The target is a probable molybdenum cofactor guanylyltransferase from Rhodothermales.

Target sequence: MLTPSNVTALILAGGKSRRFGSDKALADVGGLSFVERVFMALEPLASRVLIATGPTPRPYPVRAEVVTDSVPDGGPLAGLAAGLAATQTPWLLAAAVDMPHLTPEALTPLLEAASGDADAFIAQEPGDRMQPVCGLWRVEAVAPVVEEQIARGDLAMFALLDLLTVHGVALDAAAMRNVNLPPASELEP

Starting minibinder sequence: MRLSPKILRVLYARLKRNGLSGEDIAEAFEILYEIAASSPDPISDVLKALKRFIRAVKRRRRRR

Predicted complex (target, then binder):
Amino acid sequence: MLTPSNVTALILAGGKSRRFGSDKALADVGGLSFVERVFMALEPLASRVLIATGPTPRPYPVRAEVVTDSVPDGGPLAGLAAGLAATQTPWLLAAAVDMPHLTPEALTPLLEAASGDADAFIAQEPGDRMQPVCGLWRVEAVAPVVEEQIARGDLAMFALLDLLTVHGVALDAAAMRNVNLPPASELEP
Amino acid sequence: MRLSPKILRVLYARLKRNGLSGEDIAEAFEILYEIAASSPDPISDVLKALKRFIRAVKRRRRRR
């Protein structure tokens, strides 16, 4: 299994709240924000934690270094590219902020799979699609490919997977659940 | 000419990581250069073809 010294973690918090939505990364469920929960899942597994906030940097209540996308509206691929460019470790462990139930234990199978021959190790429920916003990326194999894909104007995360050797890794389904809260205006009478 | 040095290094490293022999690697590059020369989207087509090549070589090994 990879040691934290060989891993940089990345929180994918890009995607802007429009003028009436709230930043999901700061949403509070059970006394902790989503970003704090995902940070707690990643931090023990890595030597550094980065957070990709989209094109405009934003402060978050965690000890994570902010990286900004150079591609407006580039989605999670732009965030991944920013993280890959900023890492100095051989591996990047990325997770979307909308998975607040992740734990270090739930993510461990990705690190165990890294002894394989794939370019990326991506979270997957058995019999379901891969979740490319939660995965472990071999930096030297992936960074040049992402760079070329963005240069071609193709911003789709699943298009990236078509260009790589990818291993789907089964993770606990409850830990992987996306949490989508309605806007505050819909929760208040 | 159609494949940058960065991409060439990615292709080579991927073939090595997947355990291909020098002979299989040479065969792969002959095929990949032909694809790059004739494709309107050479980098994407080459990377996709590489996946198919690796899969095929691994199948040949399992049949022995």
């Amino acid at each position: 299994m990879l040691t934290p010294s060989n891993v940089t973690a990345l929180i994918l918090a890009g995607g802007k709240s429009r003028r009436f939505g709230s930043d999901k990364a700061l949403a509070d469920v059970g006394g902790l924000s989503f970003v704090e929960r995902v940070f707690m899942a990643l931090e023990p597994l890595a030597s550094r934690v980065l957070i990709a906030t989209g094109p405009t940097p934003r402060p978050y209540p965690v000890r994570a270094e902010v990286v900004t996308d150079s591609v407006p509206d580039g989605g999670p691929l732009a965030g991944l590219a920013a993280g890959l460019a900023a890492t100095q470790t051989p591996w990047l462990l990325a997770a979307a902020v909308d998975m607040p139930h992740l734990t270090p234990e739930a993510l461990t199978p990705l690190l165990e799979a890294a002894s394989g021959d794939a370019d990326a190790f991506i979270a997957q429920e058995p019999g379901d699609r891969m979740q490319p916003v939660c995965g472990l990326w071999r930096v030297e194999a992936v960074a040049p490919v992402v760079e070329e894909q963005i240069a071609r104007g193709d911003l789709a995360m699943f298009a990236l997977l078509d260009l790589l050797t990818v291993h789907g890794v089964a993770l606990d389904a409850a830990a992987m659940r996306n949490v989508n809260l309605p806007p505050a205006s819909e929760l208040e009478p | 000419m159609r494949l940058s040095p960065k991409i060439l290094r990615v292709l080579y490293a991927r073939l090595k990581r997947n355990g291909l022999s020098g002979e299989d690697i040479a065969e792969a590059f002959e095929i990949l250069y032909e694809i790059a020369a004739s494709s309107p989207d050479p980098i994407s087509d080459v990377l996709k073809a590489l996946k198919r090549f690796i899969r095929a070589v691994k199948r040949r090994r399992r049949r022995r």

All structures and outcomes here are computed predictions, untested by experiment.

What does N18S+K51F do to the starting binder? The calculation strongly disfavors it. Originally, N18 on helix 1 rests against target D117, while K51 on helix 3 hydrogen-bonds to the target backbone at L161, D162 and L164. Phenylalanine cannot make those bonds, a plausible cost, but the mutant has no reliable pose and either replacement could be responsible. The starting design remains the current lead.

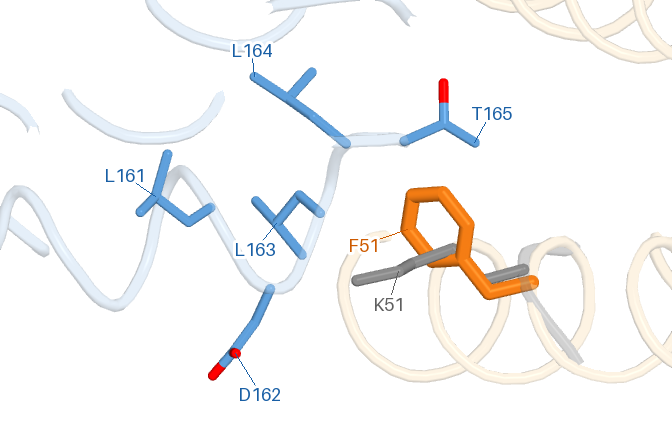
K51F is overlaid on the earlier pose near target L161, D162 and L164, with the old side chain gray, the new one orange and target residues blue. In every panel, a dashed line is a polar contact in that particular model; only those that persist from model to model count as bonds in the text.

How does V10W+K48T fare? It is far inferior by the score. In the current lead, V10 on helix 1 sits against target P144, and K48 on helix 3 against target L163. Tryptophan may be too bulky and threonine too short to preserve these contacts, though the mutant's placement is uncertain.

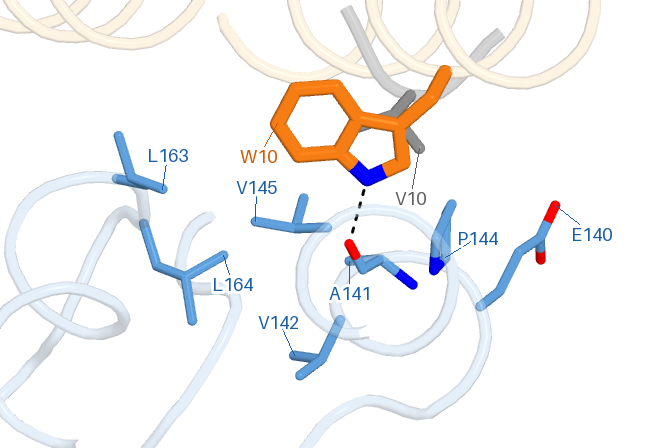
V10W is shown beside target A141, P144 and V145.

What about K6W+K58L? This mutant is predicted to bind more weakly. The binder's K6, on helix 1, forms a salt bridge with target E147, and its K58, on helix 3, forms one with target D117. Neither new side chain can pair with an acid, but no dependable pose shows which change matters.

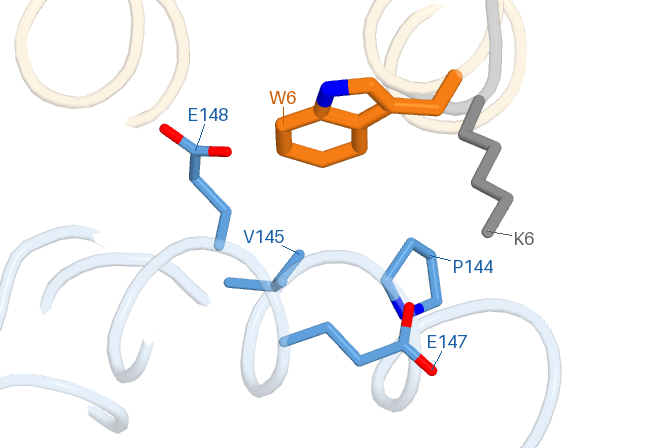
K6W is shown with target P144, E147 and E148.

What follows from R14Y+I43H? It is disfavored by the calculation. R14 on binder helix 1 pairs with target D119 and hydrogen-bonds to the backbone of target L163, while I43 on helix 3 leans on target E148. Tyrosine lacks arginine's charge, which may contribute, although the new contacts are unresolved.

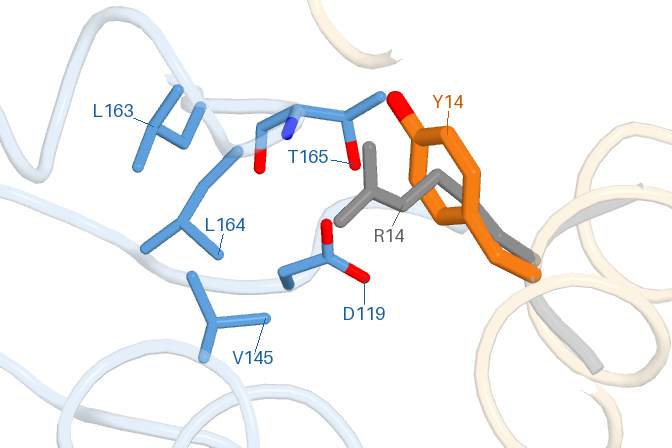
R14Y is overlaid on the earlier pose near target D119, L163 and T165.

What does K6E do alone? It is inferior by the score. An acid replaces the lysine that pairs with target E147. The mutant cannot be placed reliably, but repulsion between the glutamates is a reasonable inference.

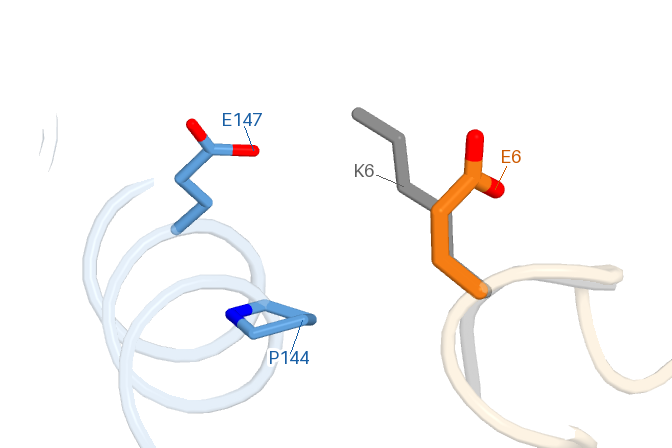
K6E appears beside target P144 and E147.

How does V10A+N18M compare? It is predicted to bind far more weakly, and its pose is unsettled. Alanine offers less surface than valine for covering target P144, and methionine puts a nonpolar side chain where asparagine meets target D117. Either could hurt.

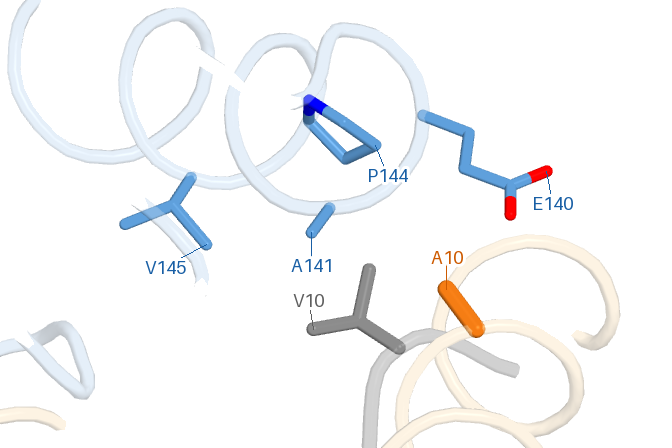
V10A is overlaid on the earlier pose near target A141 and P144.

And V10L+R17Q? The calculation strongly disfavors this pair, leaving its position unclear. R17 on binder helix 1 lies against target D117 and R138 and forms a salt bridge with target D119. Glutamine would avoid the like charge of R138 but give up that bridge, while leucine may fit target P144 less well than valine does.

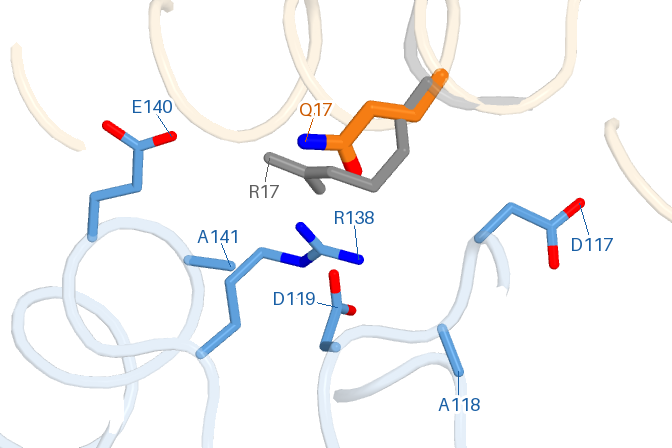
R17Q is overlaid on the earlier pose near target D117, D119 and R138.

What happens with S44P? It is favored by the calculation and becomes the current lead. Serine only grazes target R152 and L163, whereas proline settles against R152. The ring probably supplies a better packing surface, and this early in helix 3, proline can be accommodated without breaking the helix.

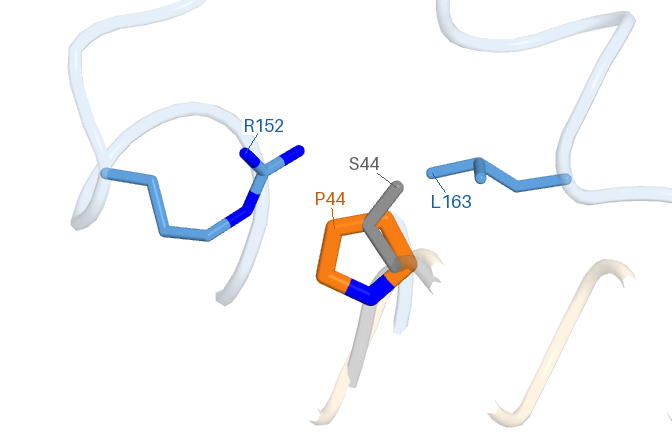
S44P is shown with target R152 and L163.

What does adding R9K+I43T do? The mutant is predicted to bind more tightly, and both replacements are kept. Binder position 9, on helix 1, has no lasting target contact before or after. At position 43, nonpolar contact with target E148 gives way to a hydrogen bond, a natural match between hydroxyl and carboxylate. Binder S4 also gains a hydrogen bond to E148, and binder I7 now touches target V145. This points toward I43T without isolating it.

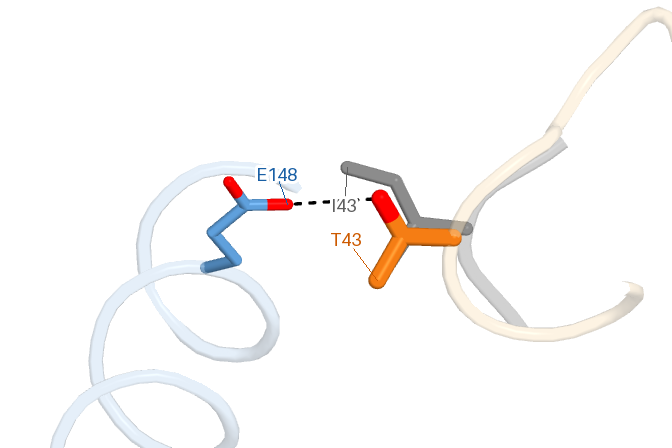
I43T is shown next to target E148.

How does K6R+N18H fare? It is superior by the score and takes over as the current lead. Arginine keeps lysine's contact with target P144 and its salt bridge to target E147. Where asparagine simply rests on target D117, histidine also hydrogen-bonds to its side chain and backbone and reaches target T165. These added contacts make H18 the likelier contributor, though the two replacements arrive together.

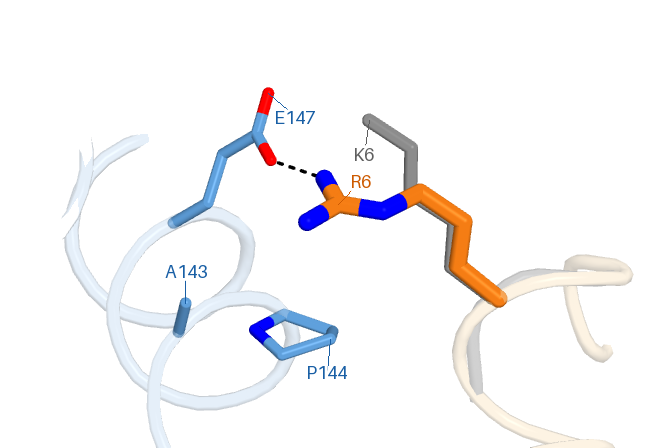
K6R appears with target P144 and E147.

What is the effect of R17K+L47P? Predicted binding is far weaker, with no trustworthy pose. In the current lead, R17 pairs with target D119 and E140, and L47 covers target V145 and L163. Lysine may not span both acids, and a proline farther into helix 3 could distort it while shrinking a hydrophobic contact.

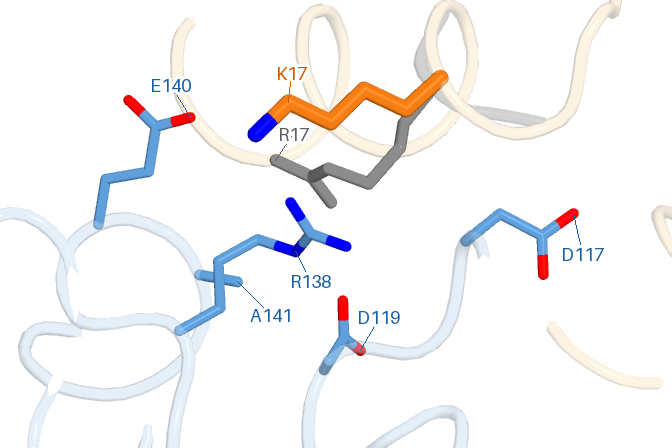
R17K is overlaid on the earlier pose near target D119, R138 and E140.

What about H18N+D41Q? It is far inferior by the score, and its contacts cannot be assigned. The mutant removes the histidine that hydrogen-bonds to target D117 and neutralizes the binder loop residue that pairs with target R152. Earlier leads manage with N18, so the reversal alone may not explain so large a drop.

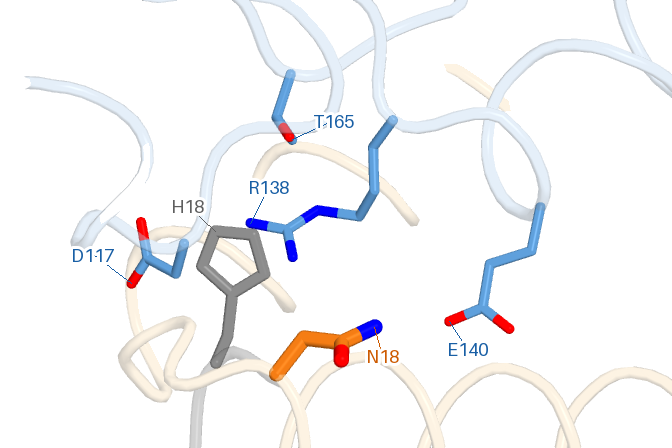
H18N is overlaid on the earlier pose near target D117 and T165.

How does T43R perform by itself? It is strongly disfavored by the calculation. Threonine hydrogen-bonds to target E148, and arginine might seem a good partner for that acid, yet no reliable pose emerges. Its length may be hard to accommodate, or nearby target R152 may repel it.

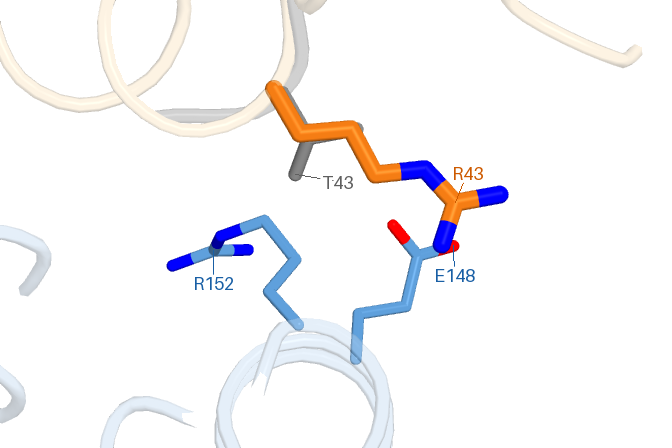
T43R is overlaid on the earlier pose near target E148 and R152.

What comes of R6P+L15M? The calculation favors it, making it the current lead. Proline, early in helix 1, stays against target P144 but gives up the salt bridge to target E147, and binder K51 loses its backbone bond to target L161. Binder position 15, also on helix 1, has no persistent target contact in either form. The contacts do not explain the gain; an effect on the binder's own shape is possible.

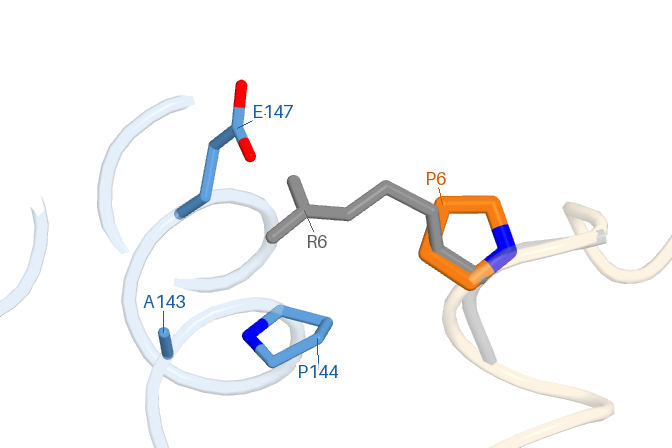
R6P is shown beside target P144 and E147.

Where does R17D+P44Y stand? It is predicted to bind far more weakly. Aspartate loses arginine's contacts with target D117, D119 and R138 and merely brushes target G116, plausibly because the acids repel it. Tyrosine lies on target L163 instead of target R152. Binder H18 and T43 also lose hydrogen bonds to the side chains of target D117 and E148, respectively, so both regions are disturbed.

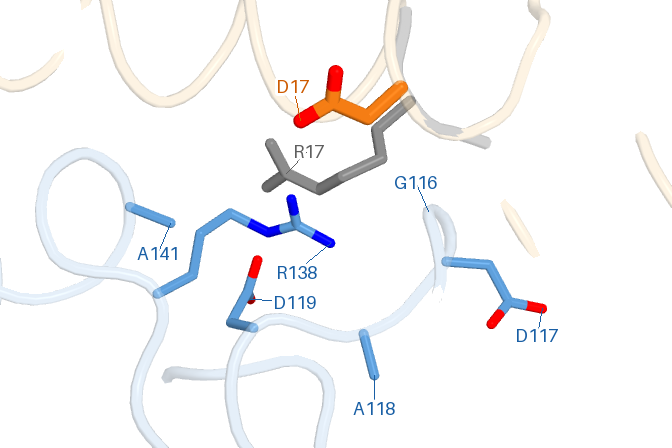
R17D appears with target G116, D117, D119 and R138.

What does P6R+I31L change? It is about level by the score, so the current lead stays. Arginine restores the salt bridge to target E147 and still touches target P144, while binder position 31, on helix 2, makes no sustained target contact either way. That salt bridge therefore seems dispensable in this design.

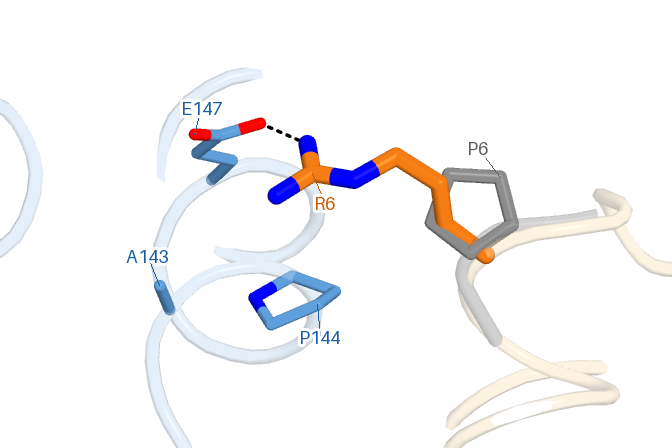
P6R is shown with target P144 and E147.

How does V10M+K58L compare? It is far inferior by the score. Methionine touches target A141 as well as P144, but binder P6 loses its own contact with P144, perhaps through crowding. Leucine gives up the salt bridge to target D117, and binder H18 loses its hydrogen bond to that side chain. The cost cannot be divided between the replacements.

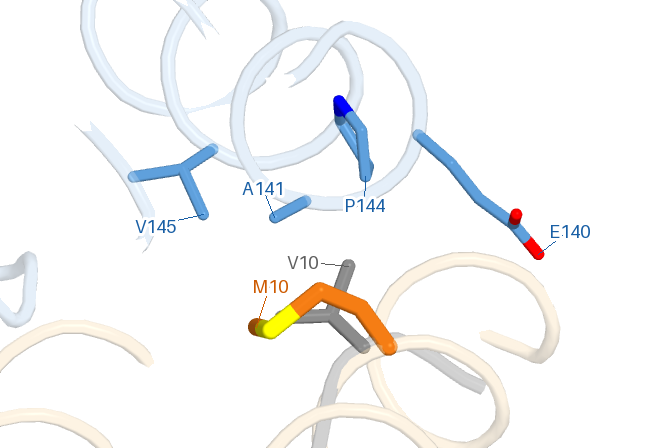
V10M is shown beside target A141 and P144.

The best design overall carries K6P+R9K+L15M+N18H+I43T+S44P relative to the start. It is predicted to bind far more tightly than the starting binder, with a confidently modelled interface.

Final sequence: MRLSPPILKVLYARMKRHGLSGEDIAEAFEILYEIAASSPDPTPDVLKALKRFIRAVKRRRRRR

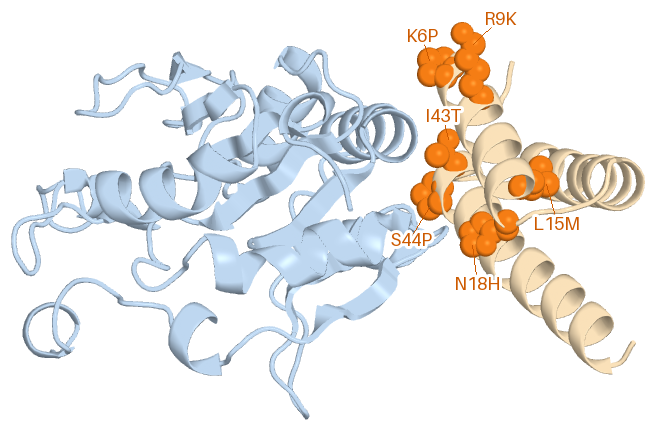
The final complex shows the target in pale blue, the binder in pale orange and side chains that differ from the start as orange spheres.

The predictions favor a binder that meets the target's D117 and D119 with positive charges and hydrogen bonds: arginines at binder positions 14 and 17, histidine at 18 and lysine at 58. Over the target's nonpolar P144, V145 and L163, they favor the modest hydrophobic side chains of binder I7, V10 and L47, helped by K48, with either proline or arginine at position 6. Binder K51 donates hydrogen bonds to the target backbone at D162 and L164. Target E148 suits the small hydroxyl side chains of binder S4 and T43, while target R152 suits proline at binder position 44 and possibly an acid at 41.

The clearest binder replacements to avoid are glutamate at 6 and arginine at 43, each disfavored alone. Resizing V10, replacing R14 or R17, making K51 or K58 nonpolar, and putting proline at 47 also look unfavorable in the predictions, though that evidence comes only from paired replacements.